Ribosomal protein uS19 from Pelobacter propionicus poses a problem of mixed chemistry. At the site considered here, nonpolar side chains on strands and helices lie among polar and charged groups, so an antibody must cover the former while compensating the latter for any water it displaces.

The target sequence is: MARSIKKGPFIDEHLAKKVLAEGPNSKKIIKTWSRRSTITPDFIGLSFAVHNGRKFVPVYVTENMVGHKLGEFSPTRTFHGHAADRKSKAKR

The starting antibody Fv is: VH: QVQLVQSGAEVKKPGASVKVSCKAFGYTFTGYDIHWVRQAPGQGLEWVGWIGPSSGKTNYAQKFQGRVTMTRDTSISTAYMELSRLRSDDTAVYYCARNIGPFTALGIWGQGTMVTVSS VL: DIQMTQSPSSVSASVGDRVTIACRASESDILFLNWYQQRPGKAPQLLIYAVDNLESGVPSRFSGSGSGTDFTLTINSLQPEDFATYYCQQGTQSPSTFGGGTKLEIK

Predicted structure:
């Protein structure tokens, strides 16, 4: 008897549909509240506006972000760019 | 210490191809996109395309579709741009550049490679 | 494709002046609007990313603002090293596009 041996990353279905409908470097920024969704390879090169509970924060997805959750890049405190945001990106 | 170092200037005849290299130092090469931007003498900046070094995924400006090929060799942290069927109006400085964090802004630039196309 | 229109194409100013440079996009929802400085013979350098975020090492006299289709780079109290060409860039949609540039010259 097998327990589930195949686990996919969590992604909200509505977000997955939006991502699949867009090609690489989509003409639209994708607005989402889904902070809990995992970034997959299909997200690479797309731009998101991720709601942090107060406002939409712009997030451009690069390859090193795959496997992280979108919310890691839309914090509730002020975002200070790549050099200032070491906890959410470079340091795991 | 983060830097991009490009190959040297090239002089080509119309109809030839050129391949420009861009070697990355001081960061994890597969962690960021490499963009290519060119600038004709006395002109503004023109985006050519990008490559994701881990996946090899590319995106090209429509103007260059069919003539440009972007590749990389992750073992030596180097990206390449090859432009074929060169014309005189391809004469330009070609820059490689890296984006910053979760932004599209190009924070790290190579020194540029002059490509001259003349009869 | 998104066209980026910069104005003015050139501006003449004195050290200590305040200068504004405008950038207009042909489409709205530009969230990744970036600004670059290019000195003669050099590669561009990033000044401002995502509309209003100052890149590390860039003097605080530089600032960005705007939304929708209209964006502005402001340089307060011009210094001699600020005389250069400035470019805006939208990175929101493929292909990424640059404005035509604004040459800032010493009066």
């Amino acid at each position: 008897m097998a327990r589930s041996i195949k686990k996919g990353p969590f992604i909200d279905e509505h977000l997955a549909k939006k991502v699949l409908a867009e090609g690489p470097n989509s003409k639209k920024i994708i607005k989402t509240w889904s902070r809990r969704s995992t970034i997959t390879p299909d997200f690479i090169g797309l731009s998101f506006a991720v709601h942090n509970g107060r406002k939409f924060v712009p997030v451009y997805v690069t390859e090193n972000m795959v496997g992280h959750k979108l919310g890691e890049f839309s914090p509730t405190r002020t975002f200070h760019g790549h050099a200032a945001d070491r906890k959410s990106k470079a340091k795991r | 210490q983060v830097q991009l170092v490009q190959s040297g200037a090239e002089v080509k005849k119309p109809g030839a191809s050129v391949k420009v290299s861009c070697k990355a130092f001081g960061y994890t090469f597969t962690g960021y996109d490499i963009h290519w931007v060119r600038q004709a003498p006395g002109q503004g900046l023109e985006w050519v395309g990008w490559i994701g070094p881990s996946s090899g995924k590319t995106n090209y400006a429509q103007k260059f579709q069919g003539r440009v090929t972007m590749t990389r060799d992750t073992s030596i942290s180097t990206a390449y741009m090859e432009l074929s069927r060169l014309r005189s109006d391809d004469t330009a400085v070609y820059y490689c550049a890296r984006n910053i964090g979760p932004f599209t802004a190009l924070g790290i630039w190579g020194q540029g490679t002059m490509v001259t196309v003349s009869s | 494709d998104i066209q980026m229109t910069q104005s003015p194409s050139s501006v003449s100013a004195s050290v200590g002046d305040r200068v504004t440079i405008a950038c207009r996009a042909s489409e709205s929802d530009i969230l990744f609007l970036n600004w670059y400085q290019q000195r003669p013979g050099k590669a561009p350098q990033l000044l401002i990313y995502a509309v209003d975020n100052l890149e590390s090492g860039v003097p605080s006299r530089f600032s960005g603002s705007g939304s929708g289709t209209d964006f502005t780079l402001t340089i307060n109290s011009l210094q001699p090293e600020d005389f250069a060409t400035y470019y805006c860039q939208q990175g929101t949609q493929s292909p990424s596009t640059f404005g035509g540039g604004t040459k800032l010259e010493i009066k």

All structures and binding effects described here are computed predictions, not measurements. Numbering is sequential along each chain and follows no antibody scheme. Each round mutates the parent sequence, meaning the best design so far, and is judged against it.

## Round 1: heavy-chain 54

The mutation is heavy-chain Ser54 to Asp in CDR-H2, where the serine lies against target Glu63 and makes a backbone hydrogen bond to it. Predicted affinity is lower, and the serine stays. No reliable pose emerges, but a carboxylate would plausibly repel the glutamate.

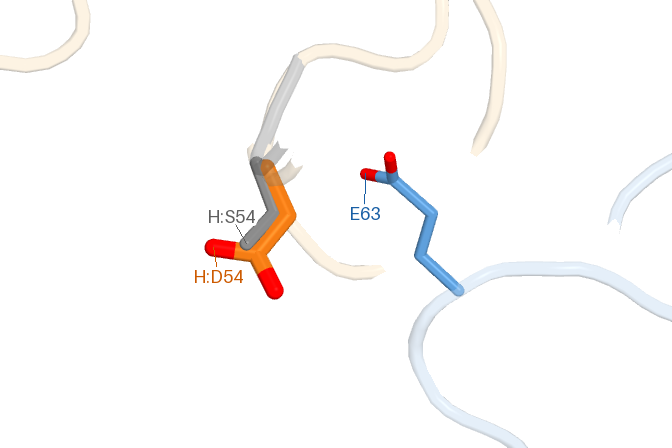
Heavy-chain Ser54 to Asp near target Glu63, with the old side chain gray, the new one orange and target residues blue. Each close-up shows one of several predicted models, with close polar atoms joined by dashes; the text goes by what most predictions agree on, which may be fewer bonds.

## Round 2: light-chain 49

Light-chain Tyr49 to Gly removes a framework ring that grazes target His82. The mutation is predicted to destabilize the complex and is dropped. The variant's placement is uncertain. So faint a contact hardly explains the loss; the ring may instead support neighboring antibody loops.

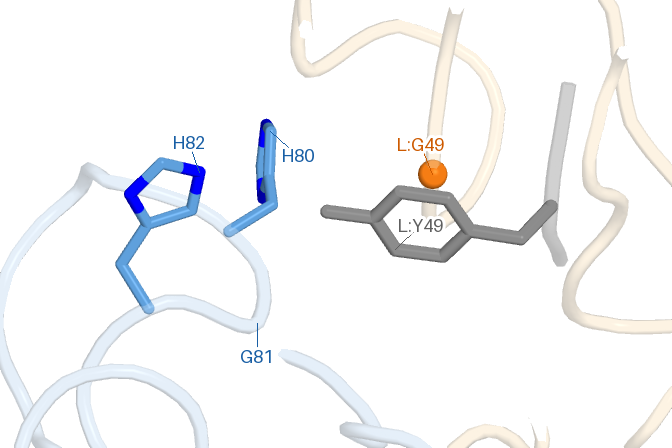
Light-chain Tyr49 to Gly near target His80, Gly81 and His82.

## Round 3: heavy-chain 52

Heavy-chain Gly52 to Lys adds a long, charged side chain where CDR-H2 just brushes target Glu63. Predicted affinity is lower, so the parent sequence stands. No dependable pose is available, though the charge may be hard to accommodate near nonpolar target Ile44.

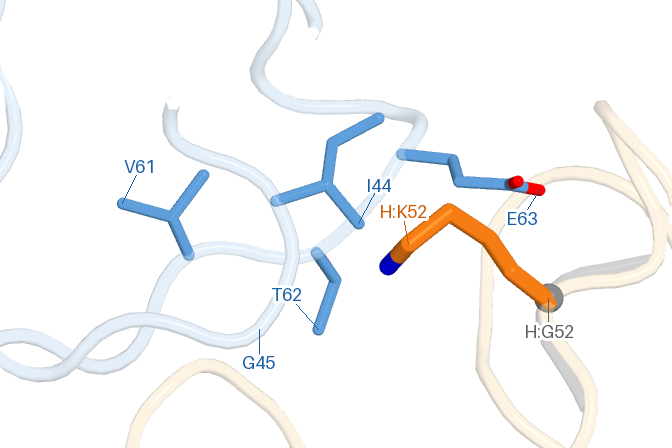
Heavy-chain Gly52 to Lys near target Ile44, Gly45 and Glu63.

## Round 4: light-chain 31

Light-chain Leu31 to Met alters a CDR-L1 residue resting on target Ile29 and Pro58. The mutation is predicted to stabilize the complex and is kept. Methionine retains both contacts and adds target Ala49 and Phe56, probably because its flexible, unbranched chain reaches farther across this nonpolar patch. The pose also shifts: heavy-chain Asn59 hydrogen-bonds to target Asn25, and heavy-chain Tyr32 and Ile100 meet target Arg92.

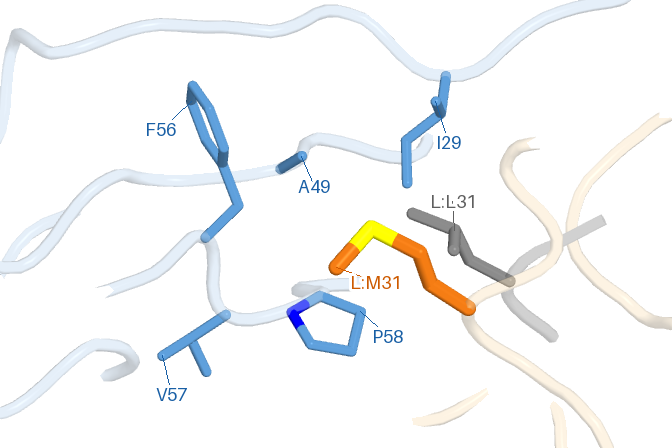
Light-chain Leu31 to Met with target Ile29, Ala49, Phe56 and Pro58.

## Round 5: heavy-chain 52

Heavy-chain Gly52 to Ile replaces a glycine that now has no consistent target contact. Predicted affinity is higher, and isoleucine enters the parent sequence. It packs against target Ile44, while the backbones of heavy-chain Gly31 and target Asn64 form a hydrogen bond. The contrast with lysine suggests that this position has room for a side chain but prefers a nonpolar one.

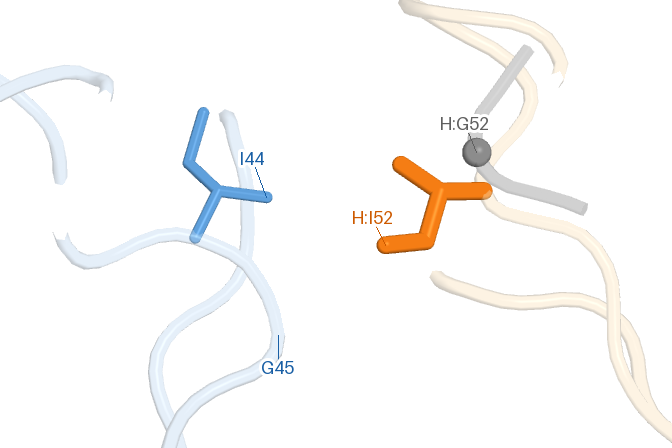
Heavy-chain Gly52 to Ile beside target Ile44 and Gly45.

## Round 6: heavy-chain 54 and light-chain 94

Heavy-chain Ser54 to His accompanies light-chain Ser94 to Asp in CDR-L3. The first serine packs against and hydrogen-bonds to target Glu63; the second skims target Lys27. Predicted affinity is far lower, and both are discarded. Histidine may fit poorly where the small, neutral serine sits, but without a trustworthy pose or separate variants, the cause remains open.

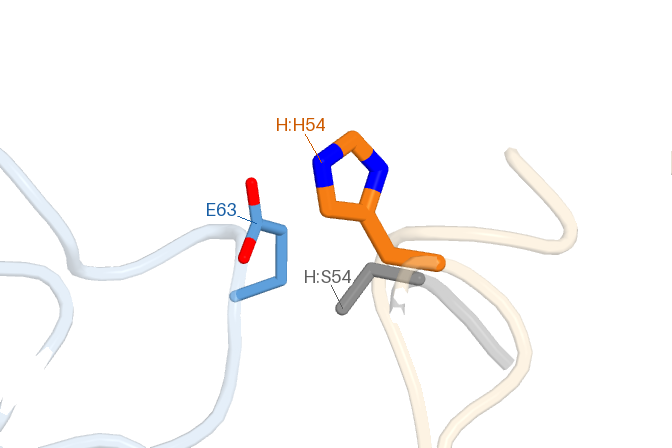
Heavy-chain Ser54 to His near target Glu63.

## Round 7: heavy-chain 101 and 103

Heavy-chain Gly101 to Leu and Phe103 to Gln come together in CDR-H3. The glycine only grazes target Thr62, Lys91 and Arg92, as the phenylalanine does target Pro58 and Tyr60. The pair is predicted to stabilize the complex and is carried forward.

Leucine covers target Met65 and Phe73, and glutamine hydrogen-bonds to the backbone of target Pro58. Heavy-chain Gly31 also bonds further with target Asn64, and light-chain Phe32 reaches target Ile29. Nonpolar burial and hydrogen bonding may both help, but neither mutation can be credited alone.

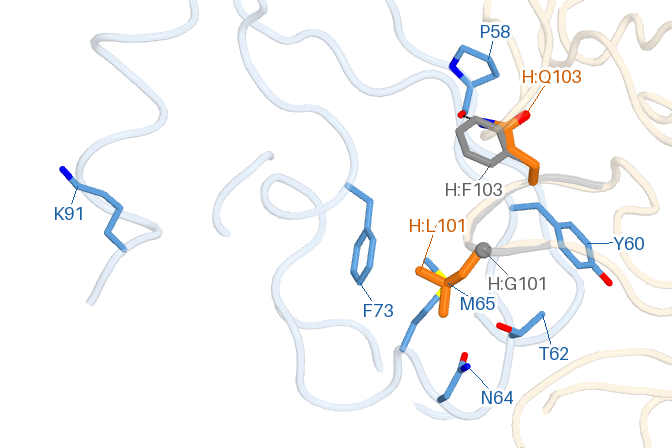
Heavy-chain Gly101 to Leu and Phe103 to Gln with target Pro58, Tyr60, Met65 and Phe73.

## Round 8: heavy-chain 104

Heavy-chain Thr104 to Asp puts a charge where CDR-H3 leans on target Tyr60. It is predicted to destabilize the complex greatly, and threonine remains. In a shifted pose, the new aspartate and heavy-chain Asp33 both form salt bridges with target Lys27, while heavy-chain Gly31 loses its hydrogen bonds to target Thr62 and Asn64. The new ion pairs and rearranged packing apparently cannot repay that loss.

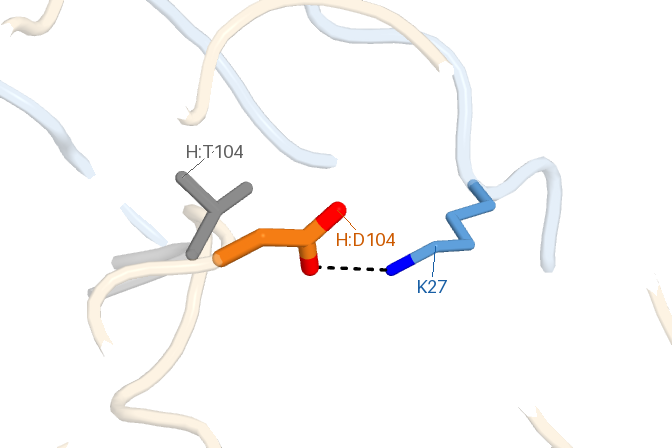
Heavy-chain Thr104 to Asp with target Lys27.

## Round 9: light-chain 32

Light-chain Phe32 to Leu replaces a CDR-L1 ring spanning target Ile29, Ser47, Pro58, Val59 and Tyr60. Predicted affinity is lower, so the ring is retained. Of those residues, leucine reaches only Pro58, and heavy-chain Lys57 also loses its packing against target Pro24. This broad surface probably suits a flat aromatic face.

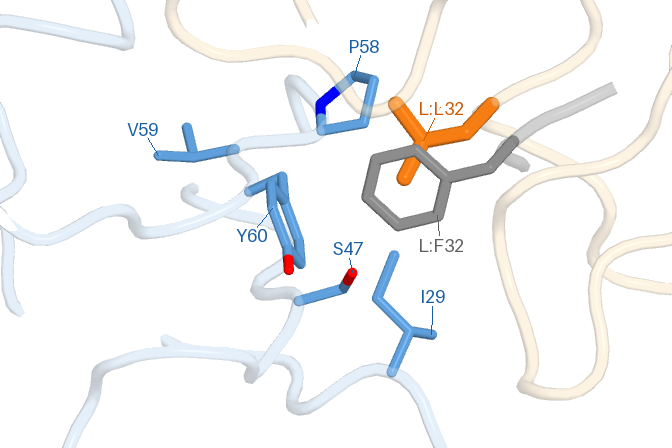
Light-chain Phe32 to Leu with target Ile29, Ser47, Pro58, Val59 and Tyr60.

## Round 10: heavy-chain 103

Heavy-chain Gln103 to Asn shortens the side chain that hydrogen-bonds to the backbone of target Pro58. The mutation is predicted to destabilize the complex and is set aside. Asparagine loses the bond and merely brushes target Tyr60, and heavy-chain Lys57 again slips off target Pro24. The amide appears to need glutamine's extra methylene to reach its partner.

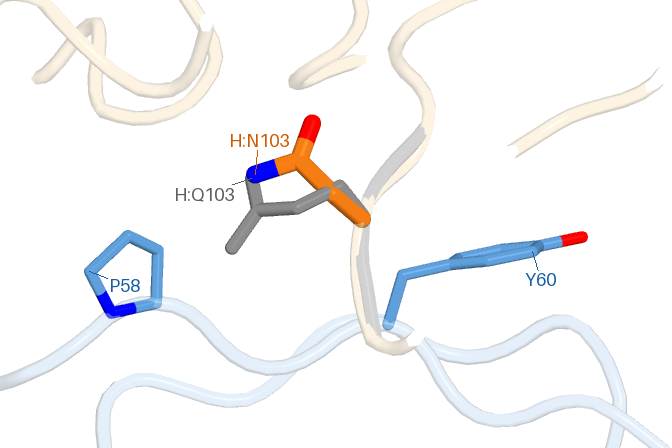
Heavy-chain Gln103 to Asn near target Pro58 and Tyr60.

## Round 11: heavy-chain 102

Heavy-chain Pro102 to Gly changes a CDR-H3 residue that contacts target Met65 and Phe73 and hydrogen-bonds, backbone to backbone, with target Tyr60. Predicted affinity is higher, and glycine joins the parent sequence. The hydrogen bond persists while the ring's packing disappears, so contacts do not explain the gain. With heavy-chain Leu101 already covering that patch, a freer backbone may let the loop settle with less strain.

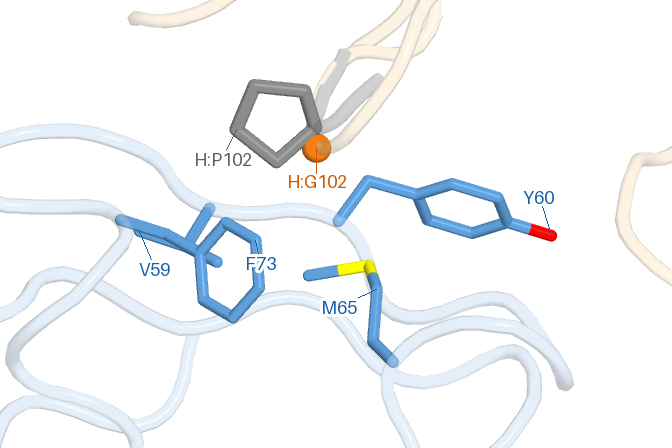
Heavy-chain Pro102 to Gly with target Val59, Tyr60, Met65 and Phe73.

## Round 12: heavy-chain 32

Heavy-chain Tyr32 to Phe removes the hydroxyl from a CDR-H1 residue that packs against and hydrogen-bonds to target Asn64. Predicted affinity is about the same, and tyrosine stays. Phenylalanine keeps the packing without the bond, and light-chain Gln93 loses its packing against target Lys27. The hydrogen bond may be worth little more than one to water.

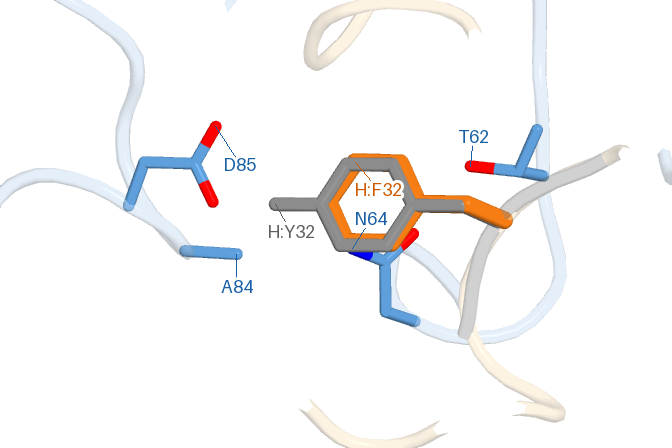
Heavy-chain Tyr32 to Phe near target Thr62 and Asn64.

## Round 13: light-chain 93

Light-chain Gln93 to Ser trims a CDR-L3 side chain lying against target Lys27. With predicted affinity essentially unchanged, the parent sequence stands. Serine makes no lasting target contact, suggesting that touching this flexible lysine contributes little.

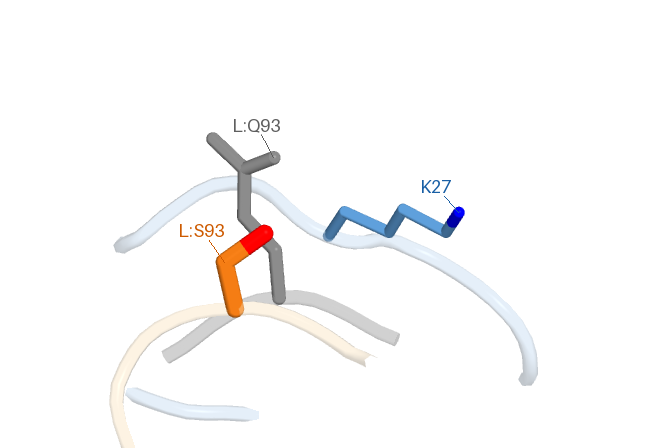
Light-chain Gln93 to Ser near target Lys27.

## Round 14: light-chain 29

Light-chain Asp29 to Glu lengthens a CDR-L1 acid in marginal contact with target Ile29. Predicted affinity hardly moves, and aspartate is retained. Glutamate only skims target Lys31; either acid probably remains largely in solvent.

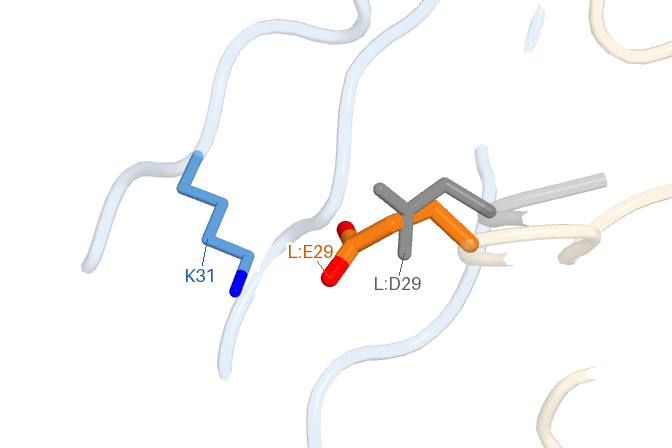
Light-chain Asp29 to Glu near target Lys31.

## Round 15: heavy-chain 30

Heavy-chain Thr30 to Asn exchanges polar side chains where CDR-H1 grazes target Glu63. The mutation is predicted to be roughly neutral and is not adopted. Asparagine's contact is equally faint, consistent with a tolerant position at the rim.

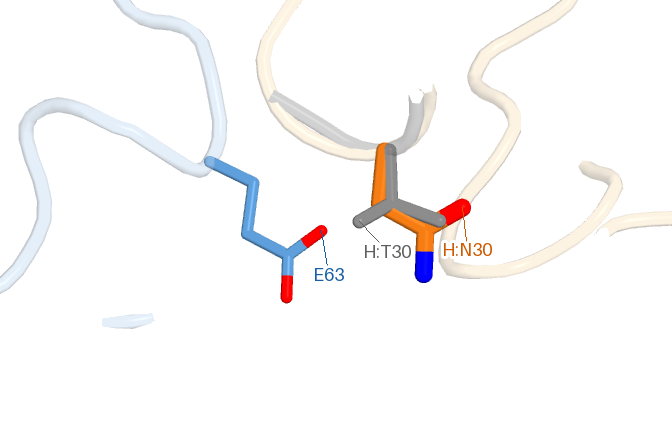
Heavy-chain Thr30 to Asn near target Glu63.

## What the predictions favor

The best design combines light-chain Met31 with heavy-chain Ile52, Leu101, Gly102 and Gln103, and its predicted affinity is far higher than that of the start.

Its sequence is: VH: QVQLVQSGAEVKKPGASVKVSCKAFGYTFTGYDIHWVRQAPGQGLEWVGWIIPSSGKTNYAQKFQGRVTMTRDTSISTAYMELSRLRSDDTAVYYCARNILGQTALGIWGQGTMVTVSS VL: DIQMTQSPSSVSASVGDRVTIACRASESDIMFLNWYQQRPGKAPQLLIYAVDNLESGVPSRFSGSGSGTDFTLTINSLQPEDFATYYCQQGTQSPSTFGGGTKLEIK

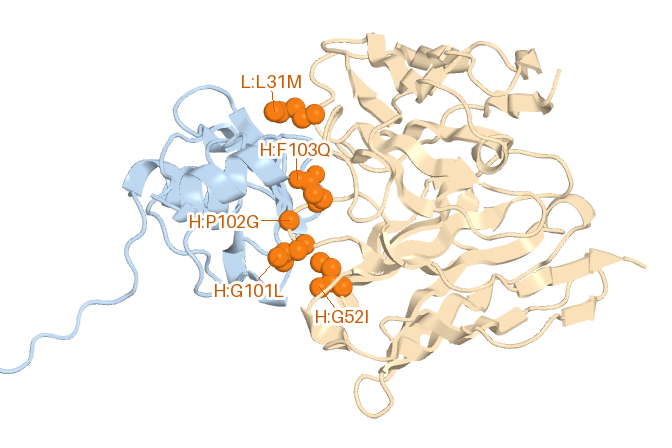
The final complex, with the target pale blue, the antibody pale orange and side chains that differ from the start as orange spheres.

The modelled interface centers on the target strand from Pro58 to Tyr60. Here the predictions favor an aromatic ring at light-chain 32, glutamine's reach at heavy-chain 103 and neutral threonine at heavy-chain 104, while heavy-chain Asp33 and the backbone of Gly102 hydrogen-bond to target Tyr60. Around this center they favor nonpolar cover: light-chain Met31 over target Ile29, Ala49 and Phe56, heavy-chain Ile52 against target Ile44, and heavy-chain Leu101, introduced only alongside Gln103, over target Met65 and Phe73.

Modest changes at the rim make little predicted difference. The things to avoid are acids at heavy-chain 54 and 104, lysine at heavy-chain 52, a shorter amide at heavy-chain 103, and loss of the rings at light-chain 32 and 49. On this target, the predictions favor preserving the packing and backbone hydrogen bonds over gaining salt bridges that displace them.